# Editing a nanobody against a rubrerythrin diiron-binding domain

Target, a rubrerythrin diiron-binding domain-containing protein from Rhodospirillales: MTTKVALFLAHALAMENEAADRYDELADSMEVHNNQDVADLFRQMSKFSRLHGASVAERASKYDLPKLKSWQYRWNTPEPPEVGTPGAAHYMMTAWHALDFALENEKRGHRFYADEAAGSDDKDVRALAAEMAEEEQEHVAELEKWIARTPKPENDWADDPDDALVAD

Starting nanobody, numbered sequentially along its chain: EVQLVESGGGLVQTGGSLRLSCTASGSISIFKLMGWYRQVPGTQYELVAGILRDGATYYEDSVKGRFTISRDNAKNTLYLQMNSLKPEDTGMYYCAGHYRPFEVDSWGQGTQVTVSS

Predicted structure:
Amino acid sequence: MTTKVALFLAHALAMENEAADRYDELADSMEVHNNQDVADLFRQMSKFSRLHGASVAERASKYDLPKLKSWQYRWNTPEPPEVGTPGAAHYMMTAWHALDFALENEKRGHRFYADEAAGSDDKDVRALAAEMAEEEQEHVAELEKWIARTPKPENDWADDPDDALVAD
Amino acid sequence: EVQLVESGGGLVQTGGSLRLSCTASGSISIFKLMGWYRQVPGTQYELVAGILRDGATYYEDSVKGRFTISRDNAKNTLYLQMNSLKPEDTGMYYCAGHYRPFEVDSWGQGTQVTVSS
Repeated sequence: MTTKVALFLAHALAMENEAADRYDELADSMEVHNNQDVADLFRQMSKFSRLHGASVAERASKYDLPKLKSWQYRWNTPEPPEVGTPGAAHYMMTAWHALDFALENEKRGHRFYADEAAGSDDKDVRALAAEMAEEEQEHVAELEKWIARTPKPENDWADDPDDALVAD
Repeated sequence: EVQLVESGGGLVQTGGSLRLSCTASGSISIFKLMGWYRQVPGTQYELVAGILRDGATYYEDSVKGRFTISRDNAKNTLYLQMNSLKPEDTGMYYCAGHYRPFEVDSWGQGTQVTVSS
């Protein structure tokens, strides 16, 4: 029988490894598109996700972890990368879209941990989930800082019906 | 607030060993994460090995099996045992302490490791 702690640890481990893999891919893409400072951020994010995964794996070493299906932890992508119009921005081709993609997925991870911290009927899961929610919030905060100072691609501003932008 | 001072760097031949030490001016138990960062000129700092307060360790793939991070909370000292050294291990090694994952809260001054072929 899988304990609630073992199931939670399996989910956390899979999420941290998924994030690390996606951050390496995003970093590779940012390098190719000459966004080296954002690439460096994603490399750092990958390394810390690997570290958090190692911490989870160490905590999990005394449990039989259940296997998870990929859709339980995999980052969502908005469209397949190969469905592109020539010249159109893809989430991996601009710094702003890559940061927004990472941010959206980190917020989903934070919600998972926050929900477990608030709602699990296992005391150890609640405590661990609260710790991991705090870690995920640090990731969210860093990404929010970076996206706030990264220009959104031009094509939205001229056509945006926002009164402030139009009035200018 | 907590000052970190590295030692143990130097020049060593390929295949050799070095032990880096990092002595803190106060308790290292305050750090959630401590680690050794390496900077090769023209690159950013990279975490080579890390150790969490609970003892869990992390190693970059290029050093796994060759490097060992450890700490002694009673002596407020972090160690990096570096074995089977290669020329690509050359760089400035920094001891660092973190309260949070994206900000290094204490940095050492660095110690140079040079591995000759």

All structures and outcomes here are computed predictions, untested by experiment.

## Mutant 1

Is predicted binding worse or better with the nanobody edits R100T and E103K?

Result: Worse. In the starting design, these CDR3 residues respectively rest against target E138 and graze target K145. The mutant cannot be placed reliably, so contacts do not explain the loss. The starting design remains the incumbent.

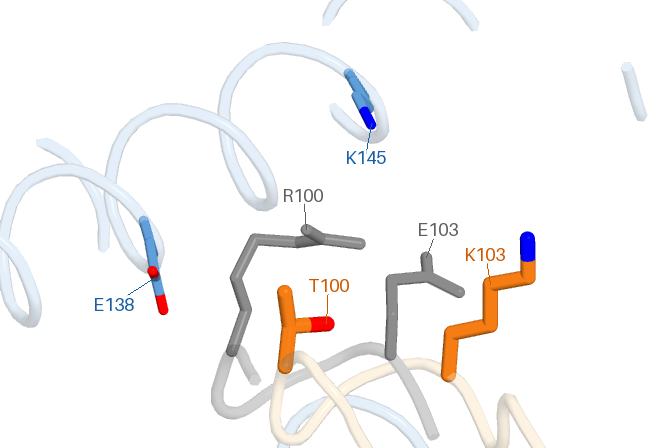
R100T and E103K near target E138 and K145, with old side chains gray, new ones orange and target residues blue. Here and below, any dashes link polar atoms that lie close in one sampled model; the text goes by what most predictions agree on, which may be fewer bonds.

## Mutant 2

What is the predicted effect of L52M, P101F, F102W and E103K on binding?

Result: Strongly positive. In CDR3, P101 met target F48 and E138, whereas F101 lies against target F48, L51, H52 and E135. W102 keeps the old phenylalanine's contacts, adds target L41 and Q44, and hydrogen-bonds to target E142 and, through backbone, E138.

In CDR2, M52 stays on target L51. Binder K103 brushes target E138, and binder K32 gains a salt bridge to target E131. Larger aromatics plausibly cover the greasy helical surface better, though no edit is isolated. All four carry forward.

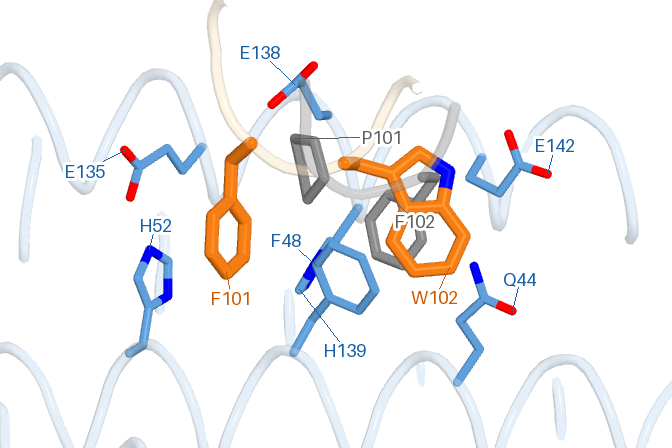
F102W and P101F with target Q44, F48, H52, E135, E138, H139 and E142.

## Mutant 3

Up, down or flat: predicted binding after T57I and R100G?

Result: Sharply down. CDR2 position 57 only skims target L51 and A54 either way. Glycine gives up R100's salt bridge to target E134 and most of its contact with E138, while binder W102 leaves target H139. Removing that side chain may unsettle CDR3. The incumbent stays.

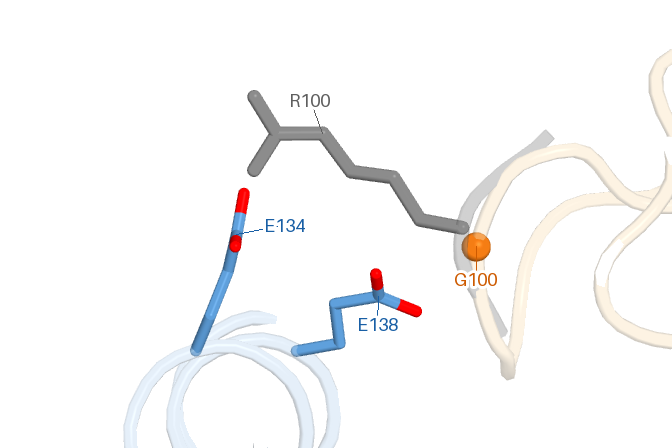
R100G beside target E134 and E138.

## Mutant 4

Is R100T alone likely to strengthen binding?

Result: No, it probably weakens it greatly. Threonine is too short and uncharged to reproduce arginine's salt bridge to target E134, which this incumbent may depend on. No dependable pose emerges to confirm that, and the edit is dropped.

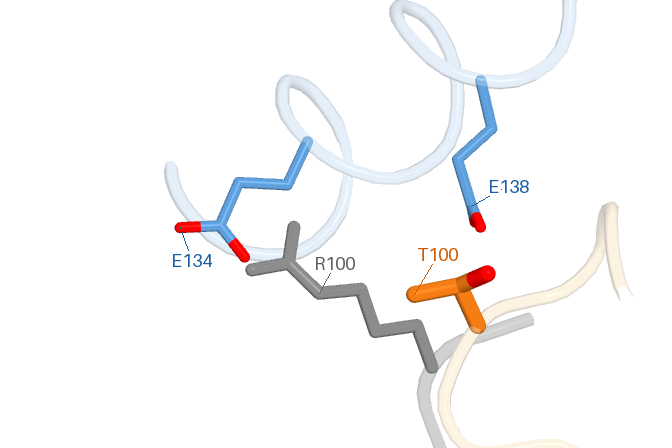
R100T laid onto the earlier design's pose, near target E134 and E138.

## Mutant 5

Are L33I, D54E, F101S and W102K together predicted to be beneficial, detrimental or neutral?

Result: Highly detrimental. I33 in CDR1 and E54 in CDR2 preserve the old contacts. S101 hydrogen-bonds to target E135 but abandons F48, L51 and H52. K102 forms a salt bridge to target E142 but loses L41, Q44, M45 and H139. The new polar bonds apparently cannot replace the aromatic packing. The incumbent holds.

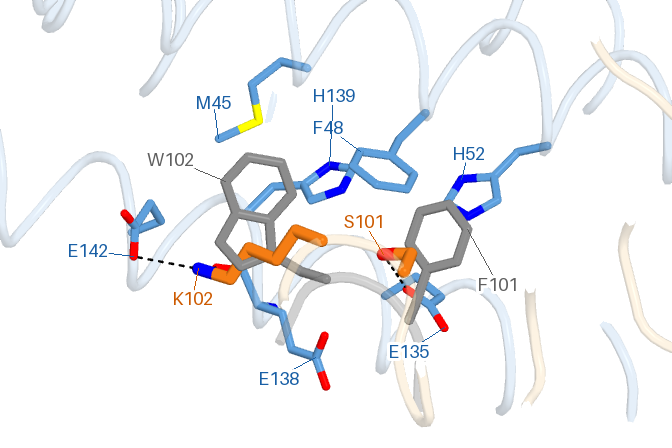
W102K and F101S with target M45, F48, H52, E135, E138, H139 and E142.

## Mutant 6

Is predicted binding worse or better with K32R?

Result: Worse. In CDR1, lysine forms salt bridges with target E131 and E135, while arginine pairs with E134 and E135. Binder R100 already engages that E134 in the incumbent, so the swap may sacrifice E131 for a redundant partner. Lysine stays.

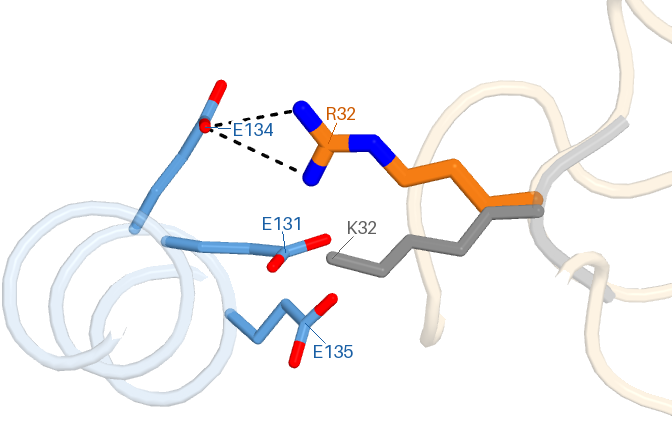
K32R among target E131, E134 and E135.

## Mutant 7

What is the expected effect of D54Y and R100G on binding?

Result: Strongly negative. The incumbent's D54 hydrogen-bonds to target S55 and pairs with target R59, and its R100 pairs with target E134. Both charges vanish, a plausible cost, but the mutant's placement is too uncertain to show it. Neither edit is kept.

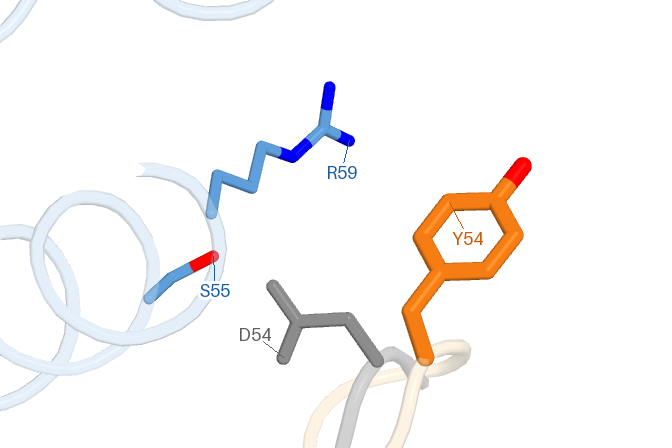
D54Y near target S55 and R59.

## Mutant 8

Up, down or flat: modelled binding after K32R, L33Y, G50F and Y58R?

Result: Far down, with no trustworthy pose. Besides altering K32's salt-bridging group, the edits replace binder L33, G50 and Y58, which all lie near target L51. Extra bulk and charge might crowd this hydrophobic spot, but the cause is unresolved. The incumbent stands.

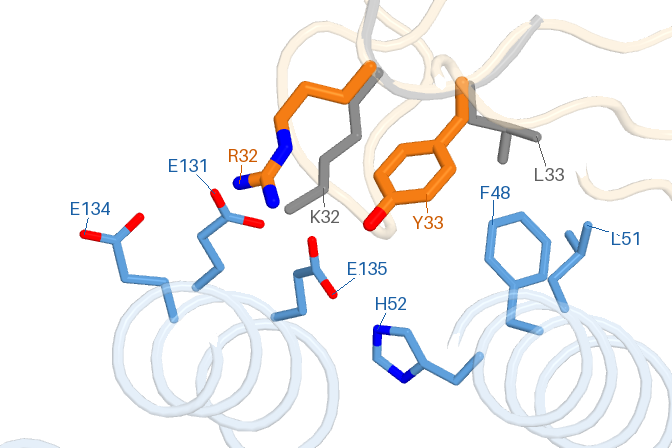
K32R and L33Y laid onto the earlier design's pose, with target F48, L51, H52, E131, E134 and E135.

## Mutant 9

Are L33Y, T57S, Y58I and F101H likely to strengthen binding?

Result: No, they probably weaken it greatly. Y33 adds a hydrogen bond to target H52, and S57 and I58 retain their predecessors' contacts. H101, however, leaves target F48, L51, H52 and E135 for E138. The binder also loses salt bridges to target E131 and R59. Histidine may be too polar for phenylalanine's site, although blame cannot be separated. Nothing carries forward.

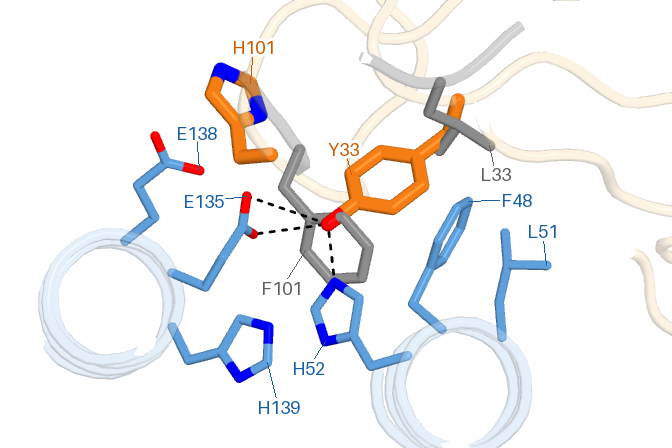
F101H and L33Y with target F48, L51, H52, E135, E138 and H139.

## Mutant 10

Is Y99K predicted to be beneficial, detrimental or neutral?

Result: Highly detrimental. Neither side chain at this CDR3 position touches the target steadily. Yet binder F101 slips off target L51 and the salt bridges to target E131 and R59 break, despite a new one from binder R100 to target E138. Tyrosine may support the loop's shape, and it stays.

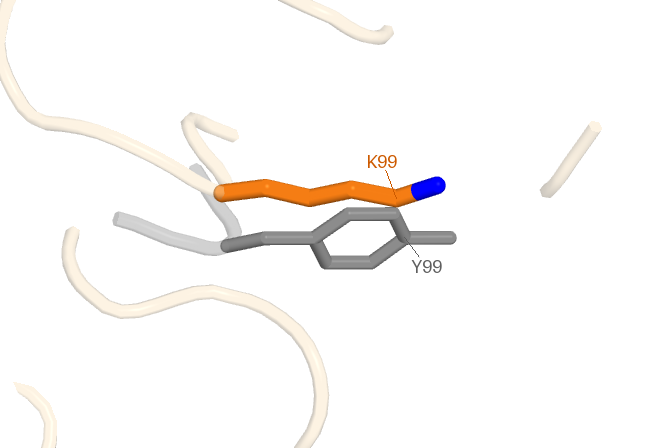
Y99K, with no target residue close enough to draw.

## Mutant 11

Is predicted binding worse or better with R100K and F101H?

Result: Much worse. K100 still lies on target E138 but misses arginine's salt bridge to E134. H101 leaves the patch around target L51 to hydrogen-bond with H139, and binder W102 loses its backbone bond to target E138. Preserving charge and a ring seems insufficient. The incumbent remains.

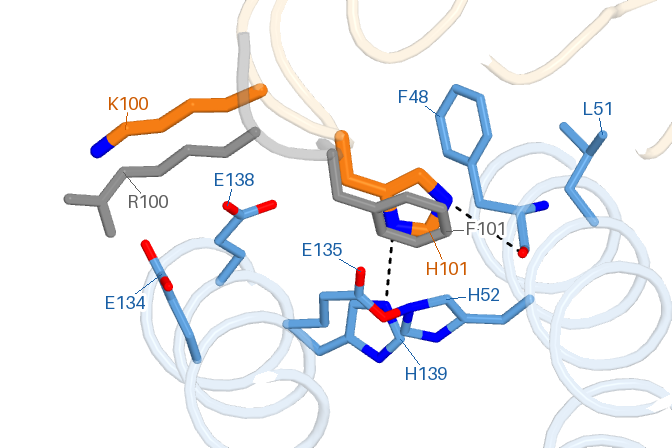
F101H and R100K with target F48, L51, H52, E134, E135, E138 and H139.

## Mutant 12

What is the predicted effect of A56V on binding?

Result: Positive. This CDR2 alanine sat against target A54 and S55; valine meets target E58 instead. Binder L47, M52 and D54 gain packing on target F48, S55 and E58, respectively. Binder L33 leaves target L51, and bonds to target K47 and R59 lapse. The branched side chain may seat the loop more snugly overall. This mutant becomes the incumbent.

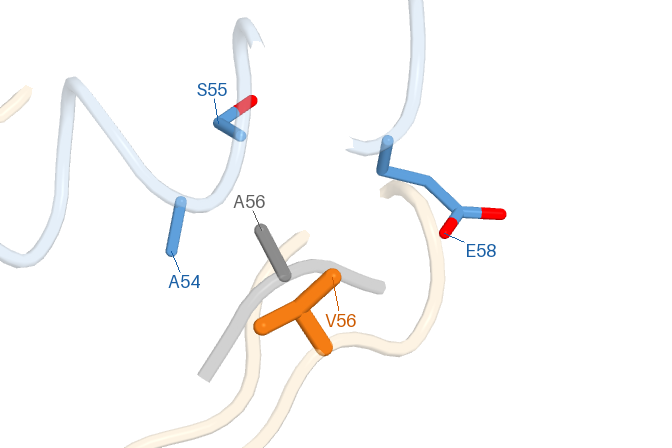
A56V beside target A54, S55 and E58.

## Mutant 13

Up, down or flat: expected binding after G55D?

Result: Roughly flat. Neither glycine nor aspartate at this CDR2 position makes lasting target contact, which may explain the tolerance. Binder K32 adds packing on target E131 without evident benefit. The incumbent keeps glycine.

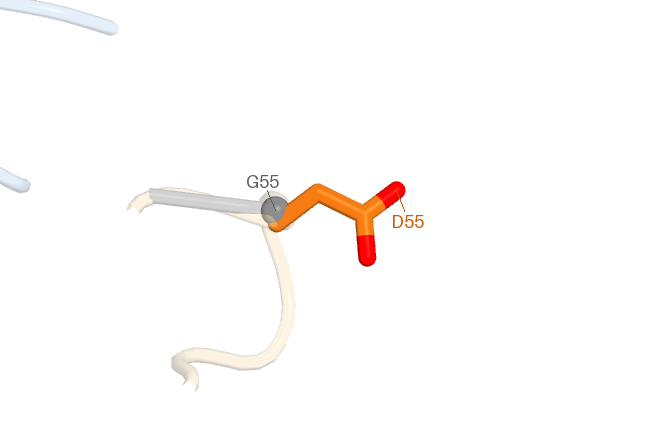
G55D, with no target residue near enough to show.

## Mutant 14

Are L33M, Y58T, R100F and F101W likely to strengthen binding?

Result: No, they probably weaken it greatly. The edits disturb L33 on target F48, Y58 on target K47 and L51, R100 among the target's glutamates, and F101 on target L51 and H52. Two bulky new rings may not fit, but without a credible pose that is conjecture. All are discarded.

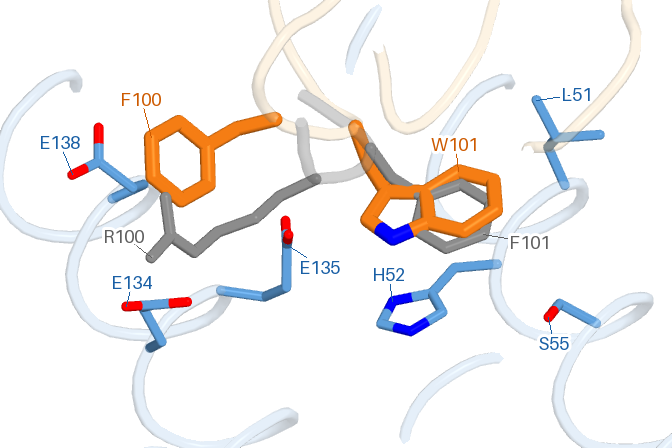
F101W and R100F with target L51, H52, S55, E134, E135 and E138.

## Mutant 15

Are K32R and R100T together predicted to be beneficial, detrimental or neutral?

Result: Beneficial. T100 gives up arginine's salt bridges but still packs against target E134, E135 and E138. R32 takes over the bridge to target E134, keeps the one to E135, and rests against E131. Binder Y58 gains a hydrogen bond to target K47, while binder E60 loses its salt bridge there.

Each edit alone hurt an earlier incumbent, so the pair may work by handing target E134 from one arginine to another. A56V is now present too and could contribute. Both edits carry forward.

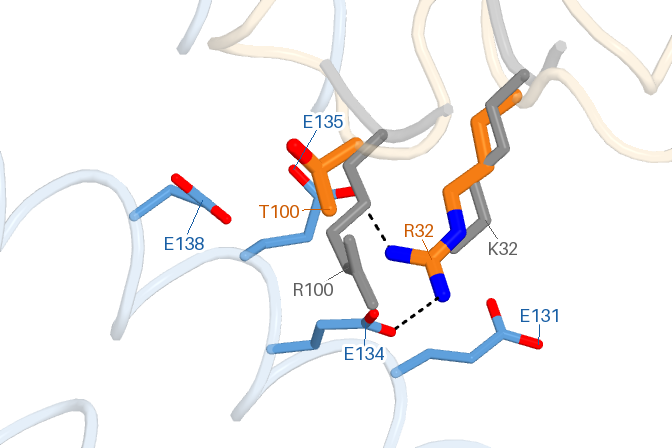
R100T and K32R with target E131, E134, E135 and E138.

## Mutant 16

Is predicted binding worse or better with T100N and W102M?

Result: Much worse. N100 retains target E138 but loses E134 and E135. M102 covers part of tryptophan's site, missing target L41, Q44 and the hydrogen bond to E142. Binder R32 also loses its bridge to target E135. Thinner CDR3 coverage is a likely cause, and the incumbent stays.

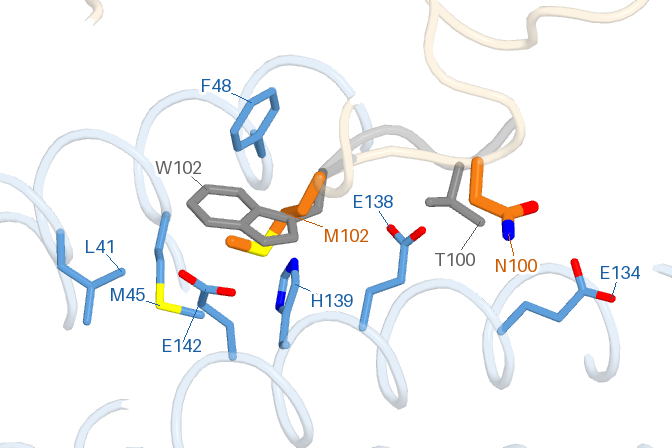
W102M and T100N with target L41, M45, F48, E134, E138, H139 and E142.

## What the target wants

The best design is mutant 15, predicted to bind far better than the start, with a confidently modelled interface. It carries K32R, L52M, A56V, R100T, P101F, F102W and E103K.

Final sequence: EVQLVESGGGLVQTGGSLRLSCTASGSISIFRLMGWYRQVPGTQYELVAGIMRDGVTYYEDSVKGRFTISRDNAKNTLYLQMNSLKPEDTGMYYCAGHYTFWKVDSWGQGTQVTVSS

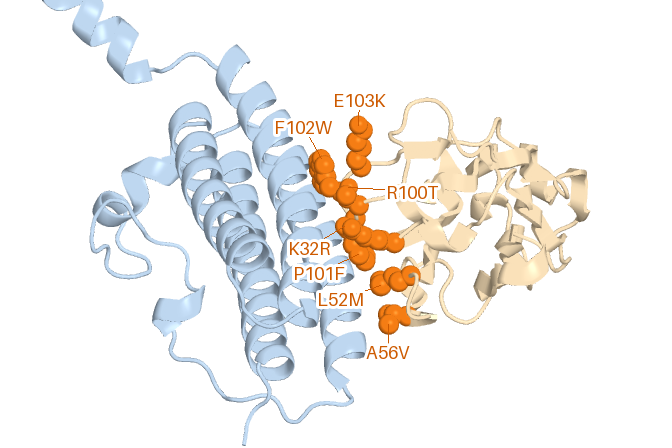
The final complex, with the target pale blue, the binder pale orange and side chains that differ from the start as orange spheres.

The predictions favor an aromatic core in CDR3: phenylalanine at 101 against target L51 and H52, and tryptophan at 102 spanning L41, M45, F48 and H139 while hydrogen-bonding to E142. Around it, they favor hydrophobic binder L33, L47 and M52 on target F48 and L51, binder Y58 on target K47 and L51, and binder D54 and V56 toward target S55 and E58.

The target's acidic patch at E131, E134 and E135 appears to want a positive residue at binder position 32 and a single arginine reaching E134. The preferred arrangement is R32 with compact T100.

The predictions argue against leaving target E134 unpaired once it is engaged, and against replacing binder Y99 with lysine despite its lack of contact. They also discourage smaller or more polar substitutes for F101 and W102, though those were tried only alongside other edits.